Mutating a minibinder against a Helobdella robusta SH2 domain

The starting design is a 76-residue minibinder that lays two helices against its target, an SH2 domain-containing protein from Helobdella robusta.

Target: MLIRWYHGPITRQEAESRLRNEREGSYLIRNSESNRLDYSLSIKSSNGCVHLKIVTNHEGRFILGQCSQPFASVPKMIQYYTLNKLPIKGAEHMSLTFPVGY

Starting design: SPSSLYSLEDLKEKLEEIEEFQREYRRRARRRAAREAAGEGRTAADEEEALADEAGMRLLVAFLKEMLEELLRAQQ

This is the structural model for those sequences.
């Protein structure tokens, strides 16, 4: 299911529950708890879950965490990171491999 | 042979998902309006729900746009 990886305004803790039994590289998109107009990407890693906020800069482009290039849309960002490693420091670089359906 | 990332079945599934989201979006909006009309006022939770609904709709539309662009590109 191509777009059921958007899980709506679930909490970070609920996202971790949905990813608990999933394989490494599994991911979902949800609304950010700090600002519901923003999104968060939650990813299953070898050491638990990683959560990265997707924010809009002043030009209206989307940035993943503090380290990514700007993207014109969230779908374009997701597509890019299915083919490229995530910019996560202190952990093994991963790609978005398995979308988790809702 | 065409190399589209998306099929017609993928588009149909996306449209069904959007319709389901729209039904719930409208239901939640009607509930908030009914509470306000009954004099109960708007809560912080209602405002957060409305913001999340707006963000969700924008995301689903953005994904639909990407799918249509890919399907059109594959036909060229």

The binder's first helix lies against the target's Ile3 and Arg4. Its second runs from the target's loop at Arg36 and Leu37, past Tyr39 and Trp5, to the helix bearing Pro75 and Lys76. All structures and outcomes here are computed predictions, untested by experiment. Each candidate carries mutations in the binder and is compared with the parent sequence, the best design so far.

1. Does changing phenylalanine 63 to leucine and glutamate 66 to aspartate, both in the second helix, cost any binding? Result: No, predicted binding holds. Leu63 gives up the target's Leu2 and Trp5 but keeps Ile3 and Pro75. Asp66 leaves Pro75, retains the salt bridge to the target's Lys76 and hydrogen-bonds to Ser73. The parent sequence stays.

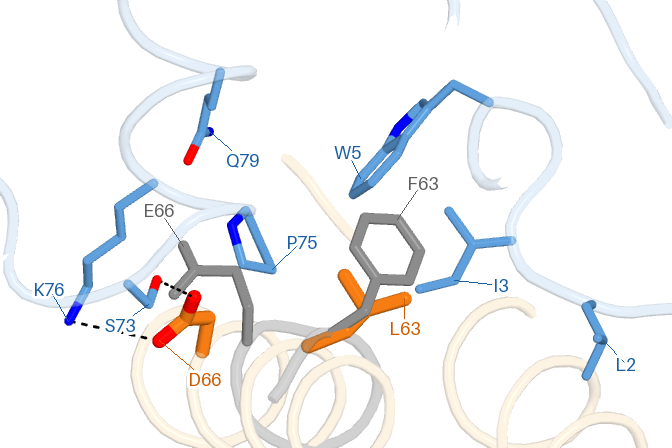
Phenylalanine 63 to leucine and glutamate 66 to aspartate near Trp5, Pro75 and Lys76, with old side chains gray, new ones orange and target residues blue. Only one of the repeated predictions is pictured each time, with dashes for its possible hydrogen bonds; the text goes by what most predictions agree on, which may be fewer bonds.

2. Does changing glutamate 17 to aspartate and glutamate 48 to phenylalanine make the binder stick better? Result: No, predicted binding worsens, and no reliable pose emerges. In the parent sequence, Glu17 rests on the target's Ile3 and Arg4, and Glu48 pairs with Arg36. Phenylalanine cannot form that salt bridge, but either mutation could be responsible.

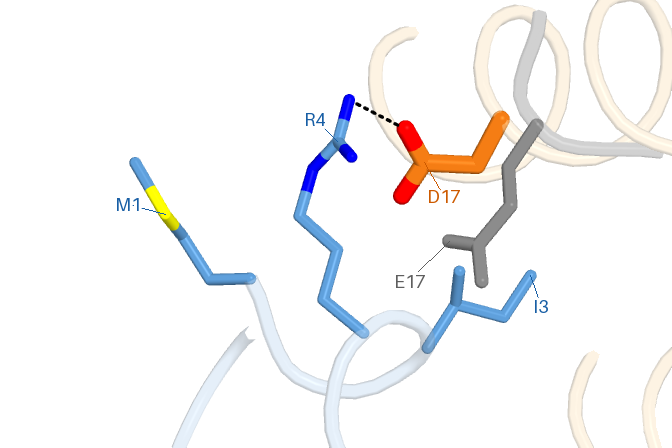
Glutamate 17 to aspartate beside the target's Met1, Ile3 and Arg4.

3. Would glutamate 66 to aspartate alone be a step backward? Result: No, the prediction is more like standing still. The shorter acid again trades the target's Pro75 for Ser73 and still pairs with Lys76, suggesting that charge matters more here than length. The mutation is not kept.

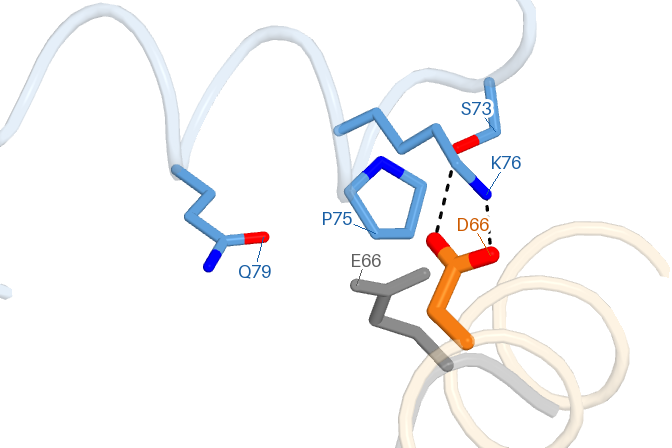
Glutamate 66 to aspartate near the target's Ser73, Pro75 and Lys76.

4. True or false: phenylalanine 63 to leucine alone would favor binding. Result: False; predicted binding is about the same. Leucine loses the target's Leu2 and Ile3 but still covers Trp5 and Pro75, so this hydrophobic patch apparently needs no aromatic ring. The parent sequence stays.

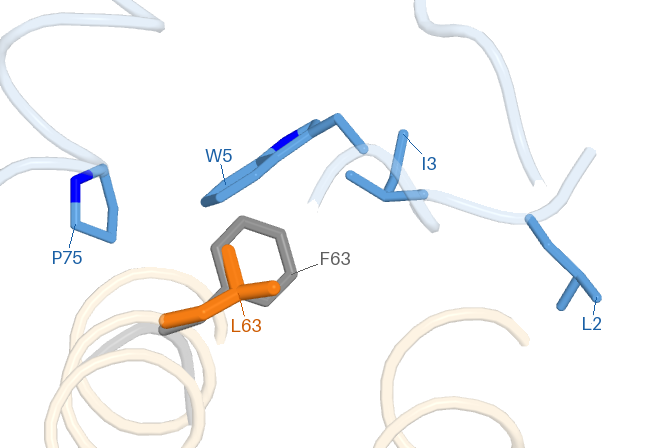
Phenylalanine 63 to leucine among the target's Leu2, Ile3, Trp5 and Pro75.

5. Does changing leucine 5 to phenylalanine and phenylalanine 63 to leucine cost any binding? Result: No, it gains predicted binding. Leu5, in the binder's opening loop, only grazes the target's Gln79, whereas the larger ring lies against Met1, Gln79 and Thr82. Leu63 sits as in candidate 4, where it was neutral, so Phe5 probably supplies the gain. Both mutations enter the parent sequence.

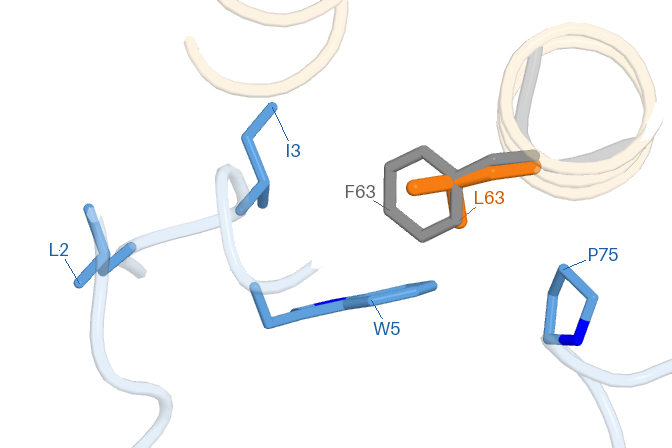
Phenylalanine 63 to leucine near the target's Trp5 and Pro75.

6. Does lysine 14 to alanine, in the first helix, make the binder stick better? Result: Yes, predicted binding improves, and Ala14 is kept. Alanine still touches the target's Ile3 but loses lysine's hydrogen bond to its backbone, and the binder's Glu20 loses its salt bridge to Arg4. These losses do not explain the gain; removing a positive charge near the target's Arg4 may help.

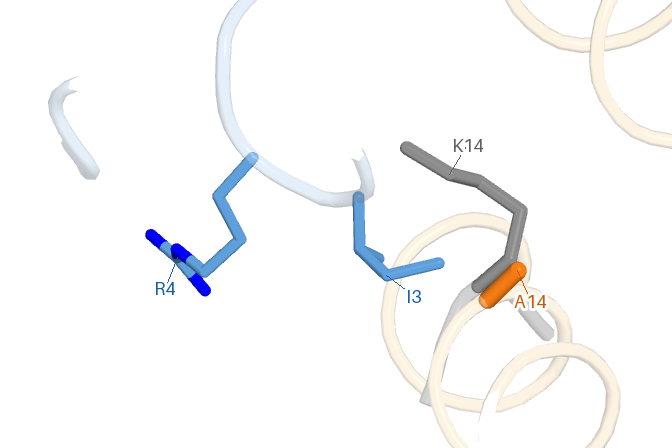
Lysine 14 to alanine beside the target's Ile3 and Arg4.

7. Would changing glutamate 48 to aspartate and alanine 55 to valine be a step backward? Result: Yes, predicted binding worsens sharply. Asp48 still pairs with the target's Arg36, and Val55 keeps alanine's contacts with Leu37 and Tyr39, including the backbone hydrogen bond to Tyr39. The contacts leave the drop unexplained, although branched valine may fit this part of the second helix poorly.

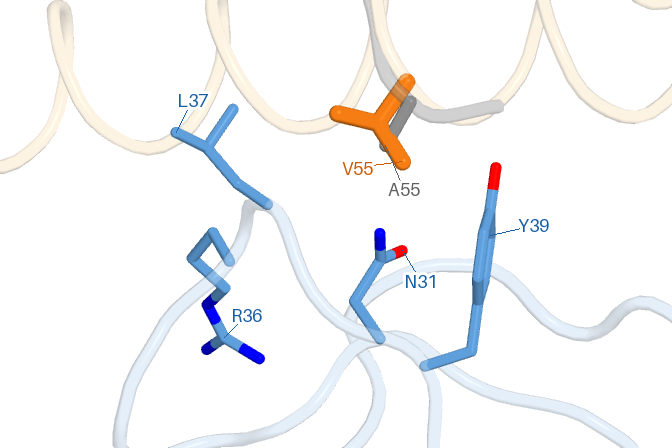
Alanine 55 to valine near the target's Leu37 and Tyr39.

8. True or false: changing leucine 51 to valine and alanine 55 to glutamine would favor binding. Result: False; it is predicted to disfavor binding. Position 51 shifts from the target's Leu37 to Arg36, while Gln55 keeps alanine's contacts and adds a hydrogen bond to the Leu37 backbone. Lost hydrophobic packing or crowding at position 55 could outweigh that bond.

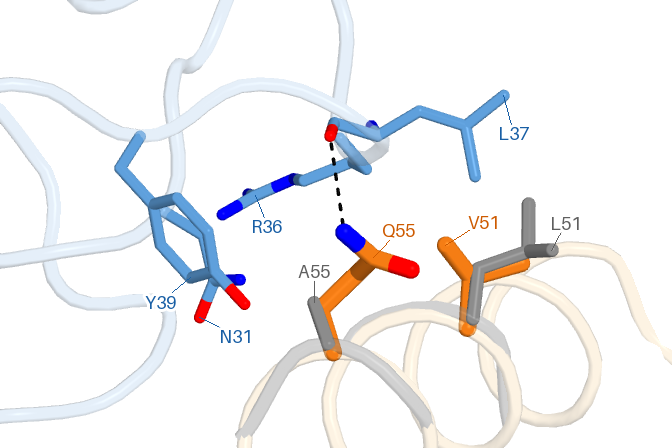
Leucine 51 to valine and alanine 55 to glutamine near the target's Arg36, Leu37 and Tyr39.

9. Does changing leucine 60 to methionine and glutamate 70 to aspartate, both in the second helix, cost any binding? Result: No, predicted binding improves, and both mutations are kept. Leu60 has no lasting target contact, but the longer, flexible methionine reaches the target's Tyr6. Asp70 loses glutamate's hydrogen bond to Gln79. The new packing is a plausible cause, though neither mutation is tested alone.

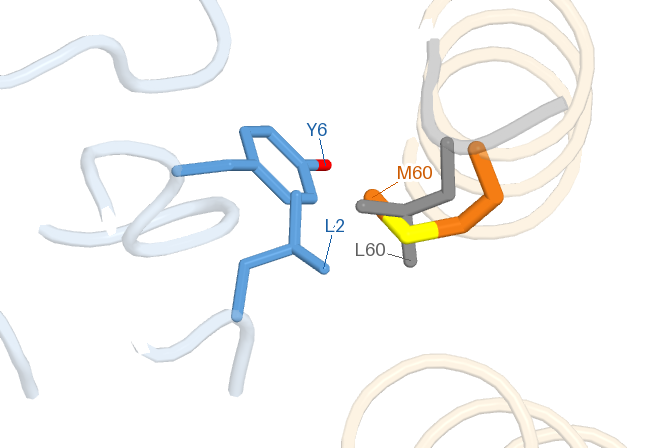
Leucine 60 to methionine near the target's Leu2 and Tyr6.

10. Does changing the binder's tyrosine 6 to threonine and isoleucine 18 to tryptophan make it stick better? Result: No, predicted binding is much worse. Tyrosine brushes the target's Pro75 and Gln79, while threonine holds no steady contact. Position 18, previously off the interface, now only skims Ile3. The binder's Phe5 also loses Gln79 and Thr82, suggesting that one or both mutations unsettle the opening loop.

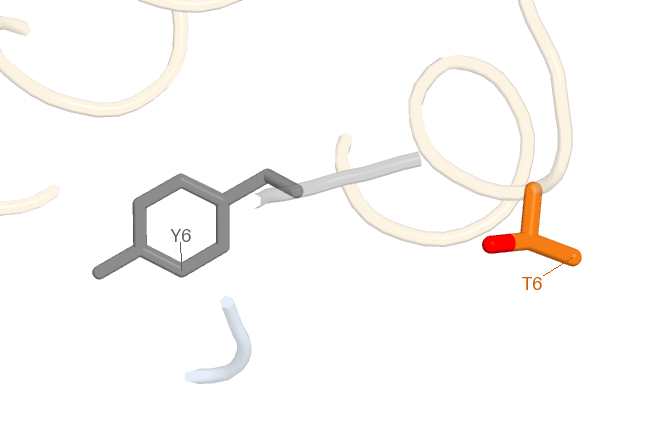
Tyrosine 6 to threonine, with the old binder overlaid on the new pose and no target residue close enough to draw.

11. Would alanine 62 to lysine be a step backward? Result: Yes, predicted binding worsens. Lysine keeps alanine's contact with the target's Pro75 and adds Ser73, while the binder's Phe5 loses Thr82. A long, positive side chain may be awkward against this proline and near the target's Lys76.

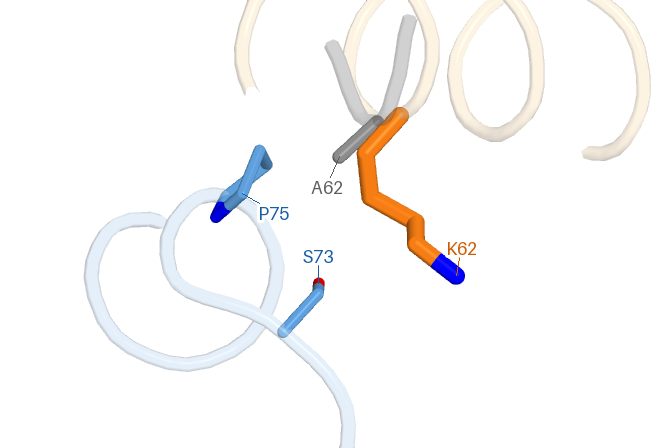
Alanine 62 to lysine beside the target's Ser73 and Pro75.

12. True or false: changing alanine 62 to valine and glutamate 66 to phenylalanine would favor binding. Result: False; predicted binding falls steeply. Val62 still touches the target's Pro75. Phe66 lies against Pro75, Lys76 and Gln79, but sacrifices glutamate's salt bridge to Lys76 and hydrogen bond to Gln79. Losing those polar partners may be costly, as may the extra bulk at position 62.

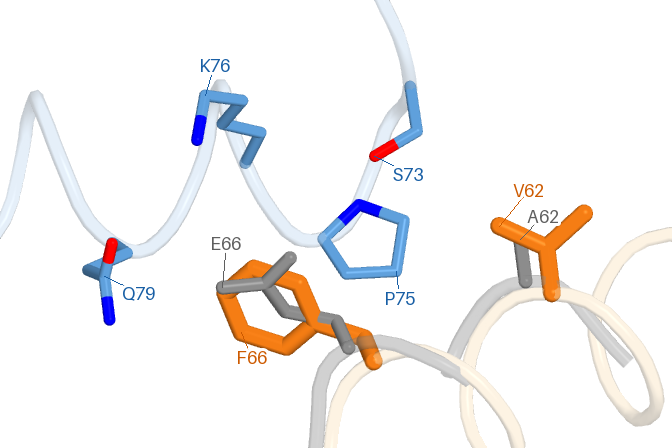
Alanine 62 to valine and glutamate 66 to phenylalanine near the target's Pro75, Lys76 and Gln79.

13. Does changing arginine 58 to proline and leucine 63 to methionine cost any binding? Result: Yes, the predicted loss is large, and the binder has no dependable placement. In the parent sequence, Arg58 grazes the target's Tyr39 and Leu63 rests on Pro75. Proline lacks the backbone amide hydrogen a helix needs, so it may disrupt the second helix, though methionine cannot be cleared.

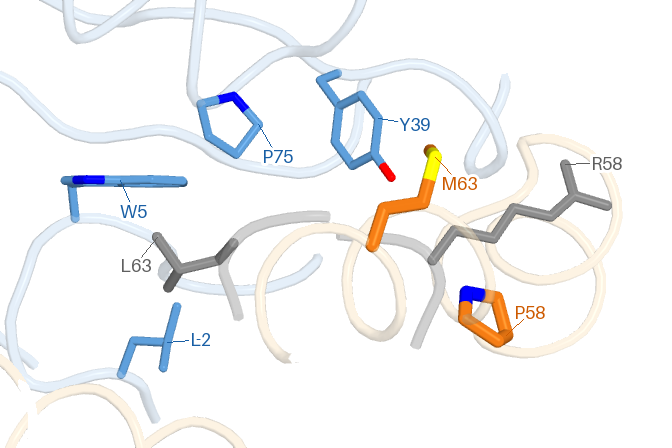
Arginine 58 to proline and leucine 63 to methionine, overlaid on the earlier pose near the target's Trp5, Tyr39 and Pro75.

14. Does glutamate 17 to valine make the binder stick better? Result: Yes, predicted binding improves, and Val17 joins the parent sequence. Glutamate touches the target's Met1 and Ile3 and hydrogen-bonds to the Met1 backbone; valine instead lies against Arg4. The binder's Tyr6 and Asp10 now reach Ile3, and Glu20 regains its salt bridge to Arg4. A compact nonpolar side chain may let the first helix settle better.

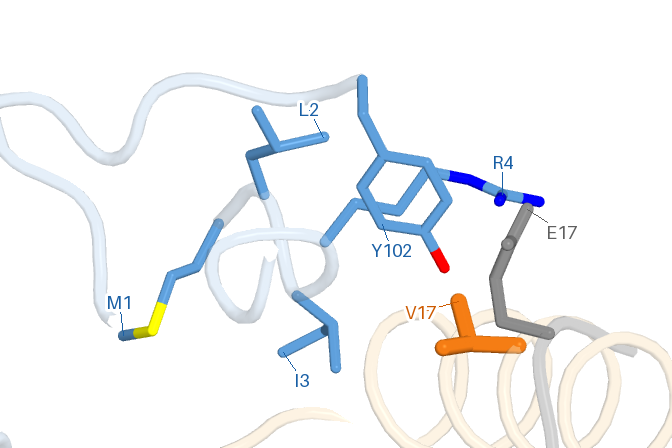
Glutamate 17 to valine near the target's Met1, Ile3 and Arg4.

15. Would changing glutamate 20 to lysine and leucine 51 to alanine be a step backward? Result: No, predicted binding barely moves, and neither mutation is kept. Lys20 abandons the salt bridge to the target's Arg4, while Ala51 keeps Leu37 and adds Arg36. The binder's Glu48 also loses its bridge to Arg36. Both bridges look dispensable, unless new packing, such as Glu13 against the target's Arg4, compensates.

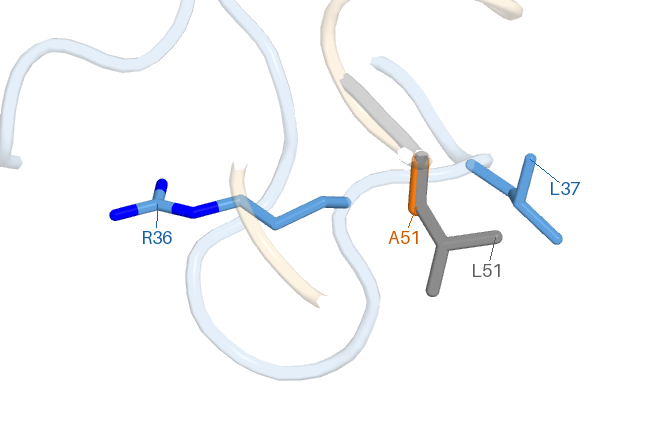
Leucine 51 to alanine beside the target's Arg36 and Leu37.

16. True or false: changing alanine 55 to valine and alanine 62 to glycine would favor binding. Result: False; predicted binding weakens. Val55 preserves the contacts with the target's Leu37 and Tyr39, but Gly62 hardly reaches Pro75, and the binder's Glu48 and Ala52 stop packing against Arg36. Either the added bulk or glycine's missing methyl group could be responsible.

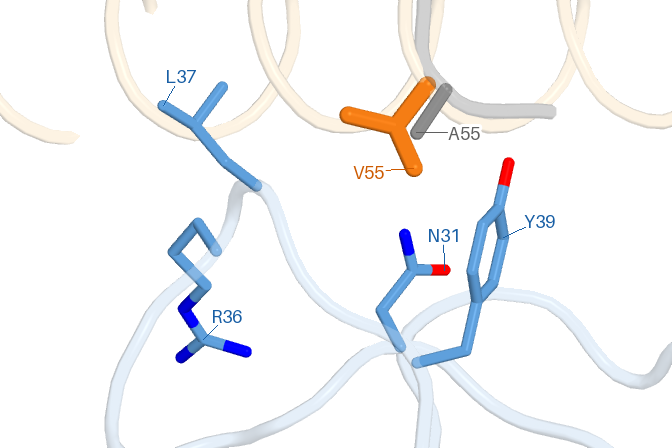
Alanine 55 to valine near the target's Arg36, Leu37 and Tyr39.

17. Does alanine 55 to glycine cost any binding? Result: No, predicted binding holds, and the parent sequence stays. Glycine loses the packing against the target's Leu37 and Tyr39 but keeps the backbone hydrogen bond to Tyr39, and the binder's Ala52 gains one to Asn31. Close backbone approach may matter more here than side-chain packing.

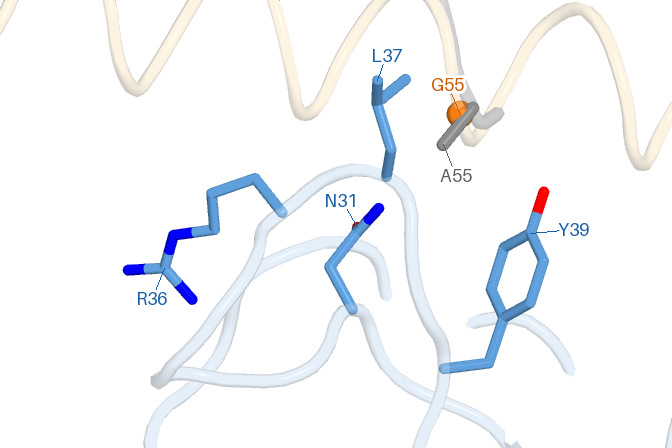
Alanine 55 to glycine near the target's Asn31, Leu37 and Tyr39.

The best design is candidate 14, which carries Phe5, Ala14, Val17, Met60, Leu63 and Asp70. It is predicted to bind far better than the start, with a confidently modelled interface.

Final design: SPSSFYSLEDLKEALEVIEEFQREYRRRARRRAAREAAGEGRTAADEEEALADEAGMRLMVALLKEMLEDLLRAQQ

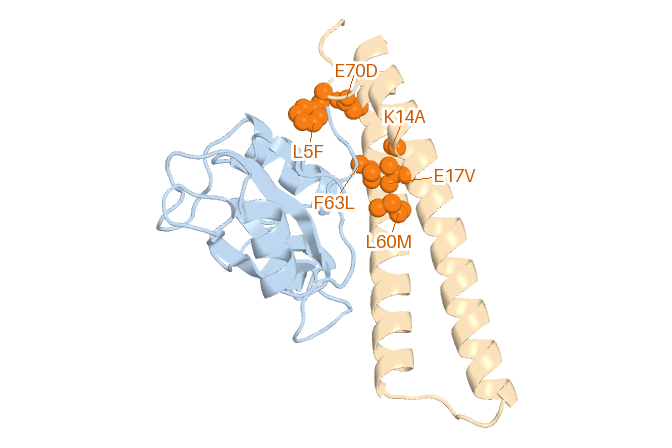
The final complex, with the target pale blue, the binder pale orange and side chains that differ from the start as orange spheres.

The predictions favor a hydrophobic center on the binder's second helix: Leu59 against the target's Trp5, Tyr6, Tyr39, Val74 and Pro75, leucine or phenylalanine at 63, and possibly Met60 reaching the target's Tyr6. They favor alanine or glycine at 55, whose backbone bonds to the target's Tyr39, alanine at 62 against Pro75, and either acid at 66 opposite Lys76. Toward the binder's N-terminus, they favor an aromatic ring at 5 against the target's Met1, Gln79, Thr82 and Leu83, and compact nonpolar residues at 14 and 17, near Ile3 and Arg4. The salt bridges from Glu20 and Glu48 appear less essential.

The predictions disfavor lysine at 62. Larger residues at 55, phenylalanine at 48 or 66, proline within the second helix and loss of the binder's Tyr6 also look worth avoiding, though each appears only alongside another mutation.